Engineer: The target is a JAB domain-containing protein from Sphingobium, possibly just one domain of it, and the binder is a nanobody.

Target: MVAGMRNPASLQLLVLDDEWRPLHRLHADHDWRRTMDALLRWDSRWLAIEQRRTGGLLPHWADIRLTRVLSKRLRPMEIGLADHVIHSGQGRFSFREAGLL

Starting nanobody: EVQLVESGGGLVQAGGSLRLSCAASGFILNILLMGWYRQAPGKQRVVVASILDDGTIKYANSVKGRFTISRDNAKNTVYLQMNSLKPEDTAVYYCARIFFGGERLHFSWGQGTQVTVSS

A model of the two together, with the target as the first chain:
Amino acid sequence: MVAGMRNPASLQLLVLDDEWRPLHRLHADHDWRRTMDALLRWDSRWLAIEQRRTGGLLPHWADIRLTRVLSKRLRPMEIGLADHVIHSGQGRFSFREAGLL
Amino acid sequence: EVQLVESGGGLVQAGGSLRLSCAASGFILNILLMGWYRQAPGKQRVVVASILDDGTIKYANSVKGRFTISRDNAKNTVYLQMNSLKPEDTAVYYCARIFFGGERLHFSWGQGTQVTVSS
């Protein structure tokens, strides 16, 4: 599958340092093993969700559910979800700034 | 249509306490979040505390241990107990509700209440 032909939305996981700067980017194919390997390789305890799409900045229910599922998976591992950010055009929406994280 | 009305703001000395209330009139389904936000002069509005629909409570790091958000569902009211107030807490405090109308996320905001903490 060619990424540009699949859909307008793009979703990545960011492995972050302790100052929440990106260390590594993962394509969101839900390969949990790759995510865990990256966290170990980079000695990281922080992830973020980054999402790009057309058609608006505001979350849908699916975005809320994604954040909650990931947070529940990360909690027992003492890994934090630093943010979930949606980009559309020149704008952005941050879950953390809205109070959702 | 919902109207949110904040009350309880005022002038207080550093170290003092205030309790803010946010009463909702009107009808909202599918509330995702009820929260308190503040805006200091010349700055952006930032989140202070929130209660999500699953009961999760979040606080800004700057207020943890000093502020407590709570709700009274019977009165359709959300509270912010603010203790150990500092001059840096001076701001207009707004309550908000985030909810879905269909697939669209909406914010409903109150008018704001001034909190001034003197040194």

Where do they meet?

Analyst: The target site includes loop residues L58 to H60, helical W61, I64 and R68, strand residue F93, and the chain's end, A98 to L101. Nanobody numbering is sequential. All structures and binding effects here are predictions, and experiments might show something different.

Engineer: Is predicted binding gained or reduced with the nanobody swap R104P?

Analyst: Gained, making this the current lead. In CDR3, arginine has no steady partner, while proline rests against target L58, taking over from binder L105. Binder I98 gains target L100, and binder E103 gains target H60 and the W61 backbone. Proline may stiffen the loop in a useful shape.

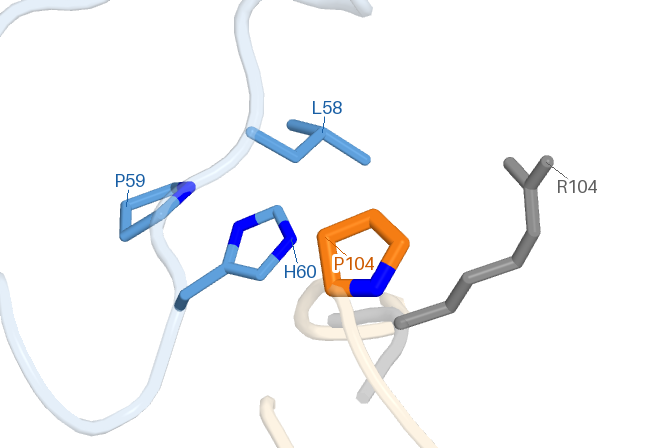
R104P beside target L58, P59 and H60, with the old side chain gray, the new orange and the target blue. Each close-up shows one of several predicted models, with close polar atoms joined by dashes; the discussion ignores those that don't recur across predictions.

Engineer: Is L105Q deleterious to binding?

Analyst: Yes, it is predicted to be. Both residues touch target P59 and share a backbone hydrogen bond with it, and glutamine also reaches target I64. The contacts don't explain the decline.

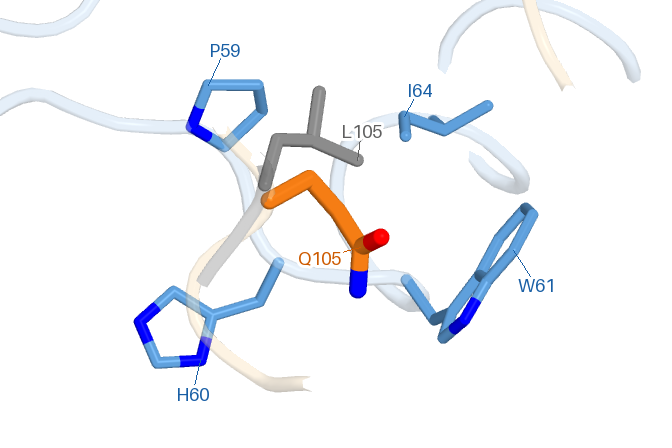
L105Q beside target P59 and I64.

Engineer: Describe the change in predicted affinity from F100Y.

Analyst: It holds about steady, so the swap isn't kept. This CDR3 ring retains target W61 and leaves H60, which gains a hydrogen bond from binder E103, perhaps in compensation.

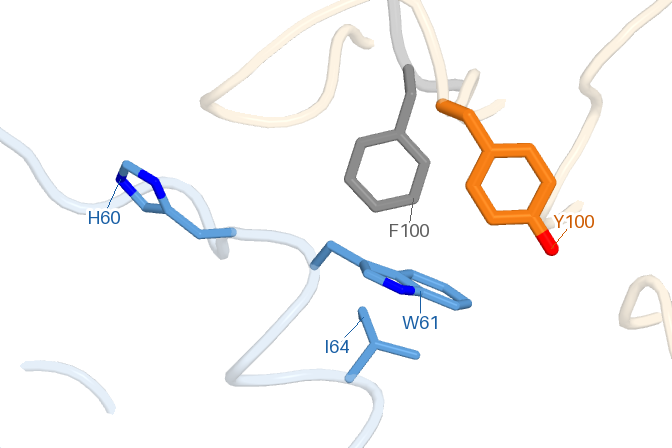
F100Y beside target H60, W61 and I64.

Engineer: Does F100E disrupt association with the target?

Analyst: No, modelled association is essentially unaffected, and the current lead stays. Glutamate also keeps target W61 and loses H60, so a ring seems dispensable in this background.

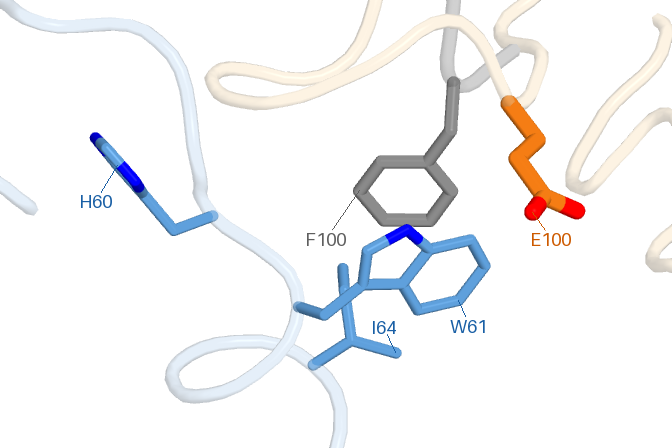
F100E beside target H60, W61 and I64.

Engineer: Is the effect of F107H on affinity positive, negative or null?

Analyst: Strongly negative, by prediction. This CDR3 phenylalanine lies against target F93, and the variant can't be placed reliably. The smaller, more polar histidine probably suits that hydrophobic partner poorly.

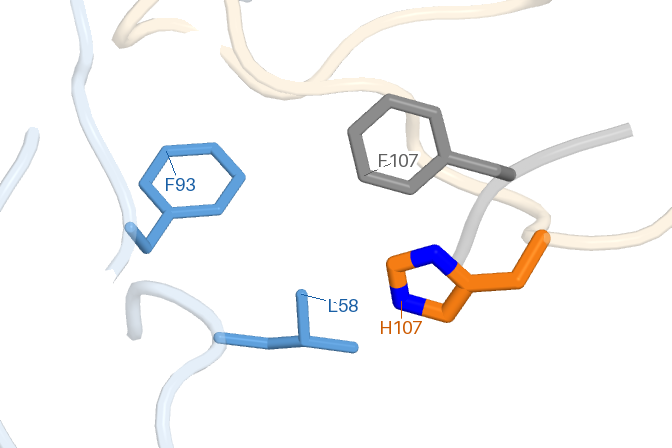
F107H overlaid on the earlier pose, with target L58 and F93.

Engineer: Is binding lost with L105D plus F107Y?

Analyst: Yes, predicted binding declines sharply, leaving no dependable arrangement. A charge near target P59 or a hydroxyl near target F93 could be costly to bury, but this trial can't separate them.

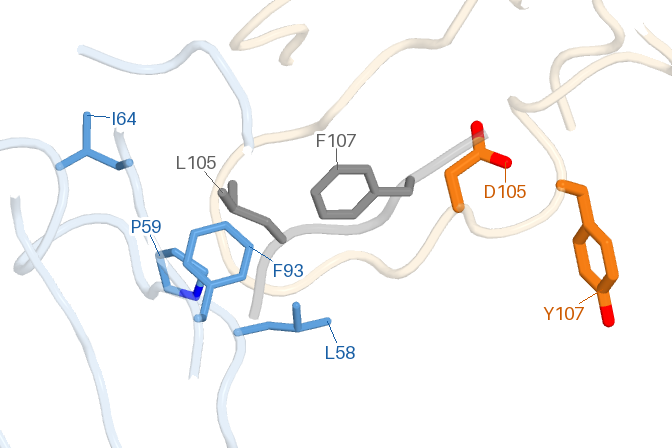
L105D and F107Y overlaid on the earlier pose, with target P59 and F93.

Engineer: Is binding gained or reduced with E103F plus P104L?

Analyst: Reduced, in the prediction. Phenylalanine only grazes target P59 to W61 and lacks glutamate's hydrogen bond, while leucine loses proline's contact with target L58. Binder I98 also leaves target L100. Either swap could be responsible.

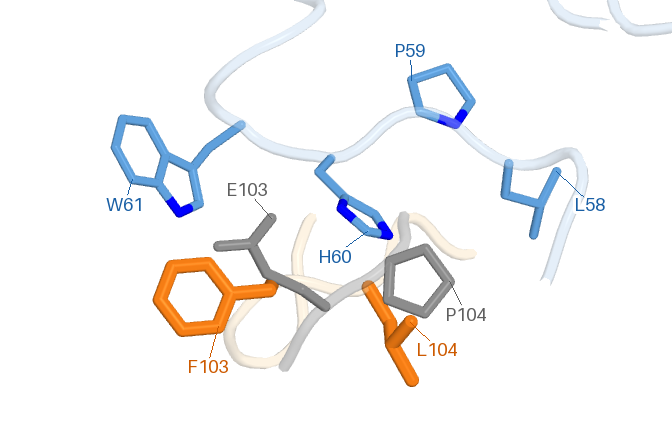
E103F and P104L beside target L58 to W61.

Engineer: Is K58I with H106A deleterious?

Analyst: No, the pair is predicted to be advantageous and joins the current lead. Isoleucine in CDR2 meets target L101 as lysine does, plausibly a better match without the charge. Binder position 106 has no steady contact either way, and binder S50 now nestles against target G99. Neither swap can take sole credit.

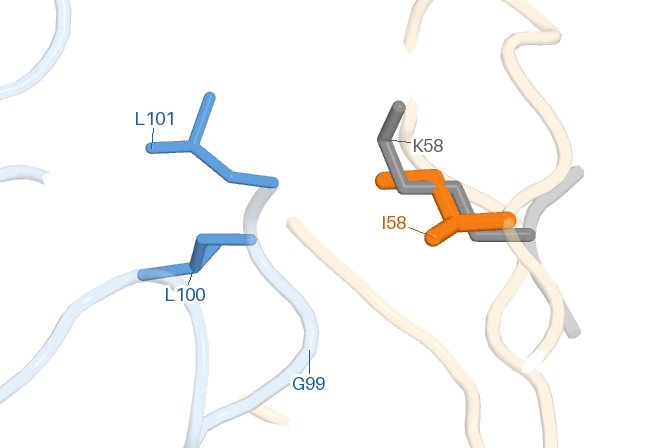
K58I beside target G99, L100 and L101.

Engineer: How does predicted affinity change with F100Y in this background?

Analyst: Again it holds about steady, and phenylalanine stays. Of target H60, W61 and I64, tyrosine keeps only W61, though binder E103 and P104 add contacts with H60.

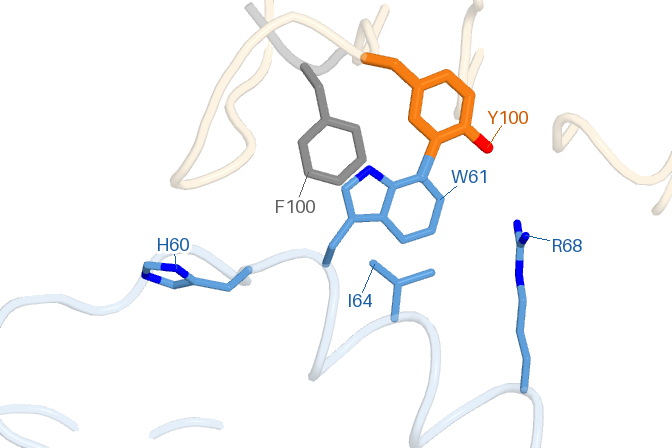
F100Y beside target H60, W61, I64 and R68.

Engineer: Does L33Y with I58F disrupt association?

Analyst: Yes, modelled association is severely disrupted, with no trustworthy placement. Binder L33, in CDR1, sits against target G99 and L100, and binder I58 against target L101. Either larger ring might crowd the target's tail.

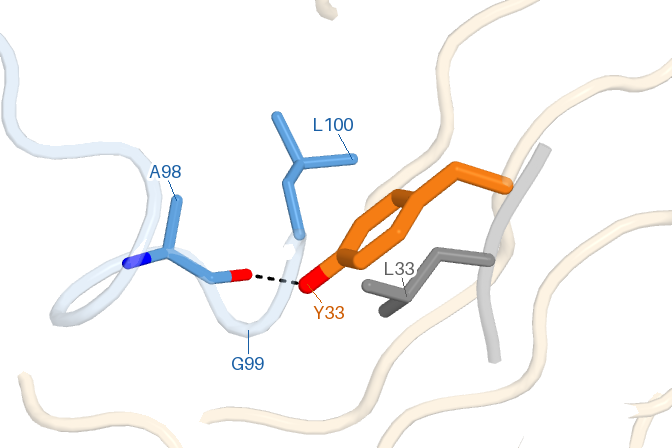
L33Y beside target A98, G99 and L100.

Engineer: Is the effect of L33I positive, negative or null?

Analyst: Negative for computed affinity. Isoleucine keeps target L100 but loses G99, and binder I98 slips off L100. Branching close to the backbone may fit awkwardly here.

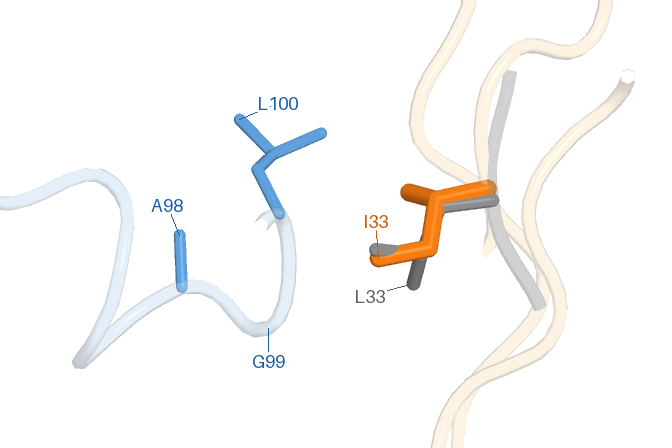
L33I beside target A98, G99 and L100.

Engineer: Is binding lost with L52D plus L105I?

Analyst: Yes, predicted binding declines, and the nanobody sits differently. Position 52 in CDR2 trades target L100 for V69 and a salt bridge with R65. Binder position 105 abandons target P59 for H30. The new contacts apparently don't repay the lost ones, though neither swap is isolated.

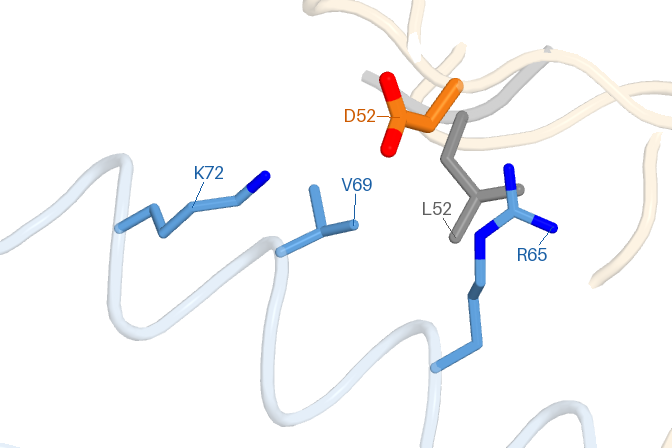
L52D with target R65, V69 and K72, the old binder overlaid on the new pose.

Engineer: Is binding gained or reduced with D53Q plus I98D?

Analyst: Predicted binding is greatly reduced, and no clear pose emerges. The first swap removes a CDR2 charge paired with target R68, and the second puts a CDR3 charge by hydrophobic target L100. Both could hurt.

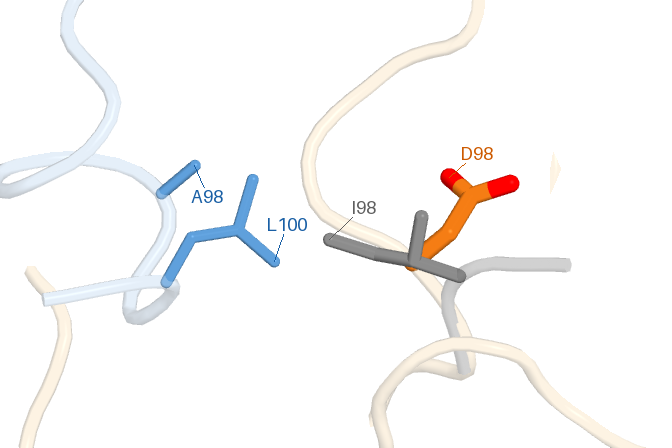
I98D overlaid on the earlier pose, with target A98 and L100.

Engineer: Is L33Y alone deleterious?

Analyst: Yes, severely so in the prediction, again without a reliable placement. Tyrosine does the damage without I58F, probably by overfilling leucine's space beside target G99 and L100.

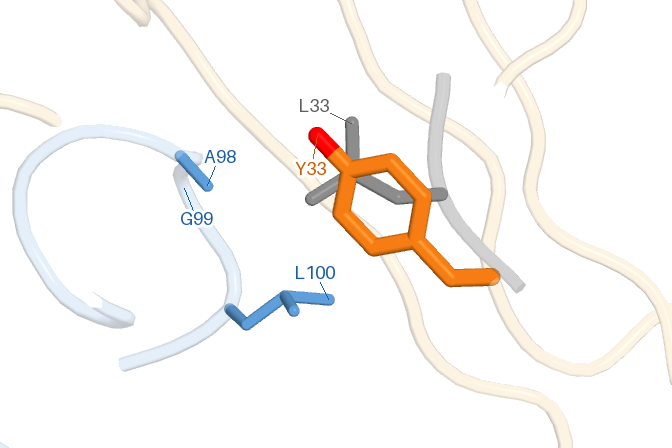
L33Y beside target A98, G99 and L100.

Engineer: Describe the change in predicted affinity from L33A.

Analyst: It rises, and this becomes the current lead. Alanine gives up target G99 and only brushes L100, but binder I58 now reaches L100 and binder D54 forms a salt bridge with target R68. A small side chain may let its neighbours settle, consistent with tyrosine and isoleucine faring poorly.

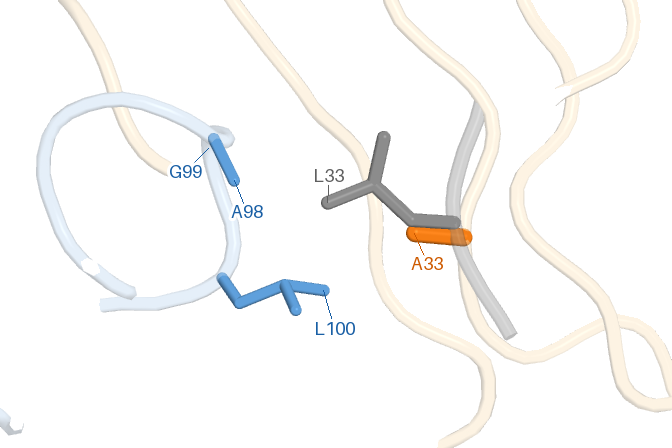
L33A beside target A98, G99 and L100.

Engineer: Does F107V disrupt association?

Analyst: Yes, modelled association suffers badly and the pose becomes uncertain. Valine is hydrophobic but probably too short to replace the ring against target F93. Together with histidine, this suggests both size and nonpolar character matter.

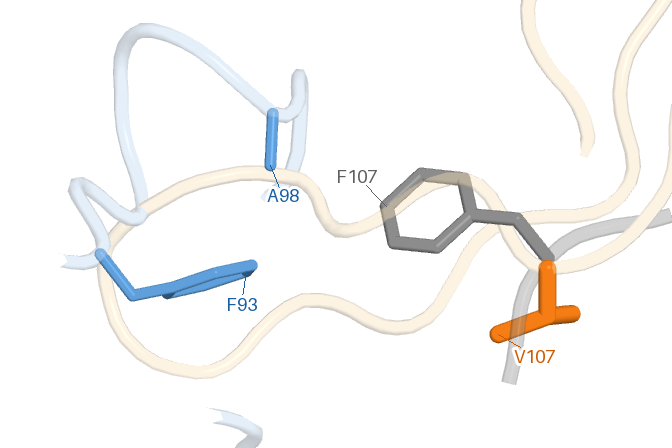
F107V overlaid on the earlier pose, with target F93 and A98.

Engineer: Is the effect of D53N positive, negative or null?

Analyst: Strongly negative for predicted affinity, with no convincing complex. Asparagine has nearly aspartate's shape but no charge, so the salt bridge to target R68 appears crucial, even with binder D54 present.

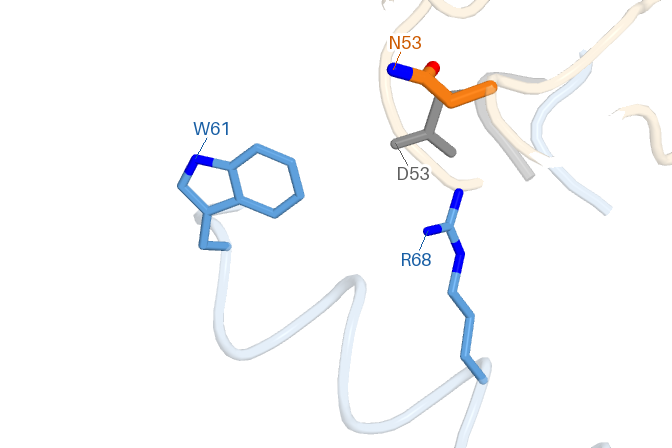
D53N overlaid on the earlier pose, with target W61 and R68.

Engineer: Is binding lost with F100L?

Analyst: Yes, predicted binding falls steeply. Phenylalanine covers target H60, W61 and I64, whereas the leucine variant has no settled position. Losing the ring is an incomplete explanation, since glutamate is tolerated in an earlier background.

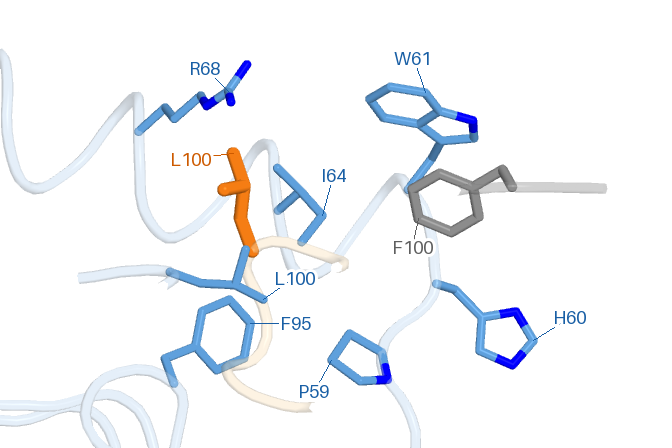
F100L overlaid on the earlier pose, with target H60, W61 and I64.

Engineer: Which design is best overall?

Analyst: The one carrying L33A, K58I, R104P and H106A. It is predicted to bind far better than the start, with a confidently modelled interface.

Final nanobody: EVQLVESGGGLVQAGGSLRLSCAASGFILNILAMGWYRQAPGKQRVVVASILDDGTIIYANSVKGRFTISRDNAKNTVYLQMNSLKPEDTAVYYCARIFFGGEPLAFSWGQGTQVTVSS

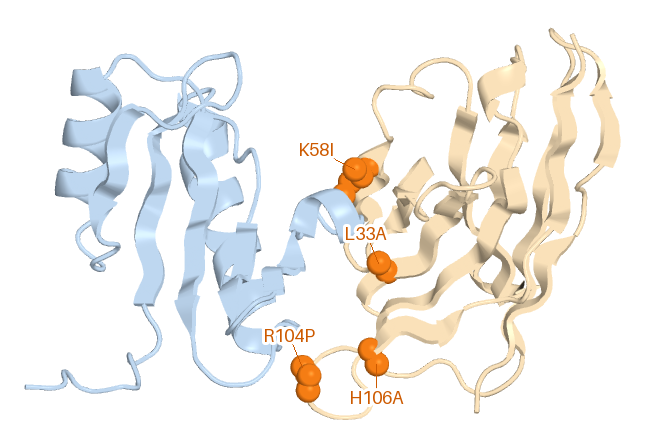
The final complex, target pale blue and binder pale orange, with side chains that differ from the start as orange spheres.

Engineer: What does this target want from a binder?

Analyst: The predictions favor a negative charge at binder 53 facing target R68, joined by binder D54, and phenylalanine at 107 against target F93. Along target L58 to H60, they favor binder E103, P104 and L105, which supplies a backbone hydrogen bond. Binder position 100, on target W61, accepts phenylalanine or tyrosine, and glutamate in the one background tried.

The target's tail is held by hydrophobic binder L32, I58 and I98, with hydrogen bonds from Y37 and S50, and a small residue is favored at binder 33. The predictions argue against bulk there, neutralizing 53, leucine at 100, glutamine at 105, and histidine or valine at 107. Aspartate at 52, 98 or 105 also looks unfavorable, though that evidence comes only from paired swaps.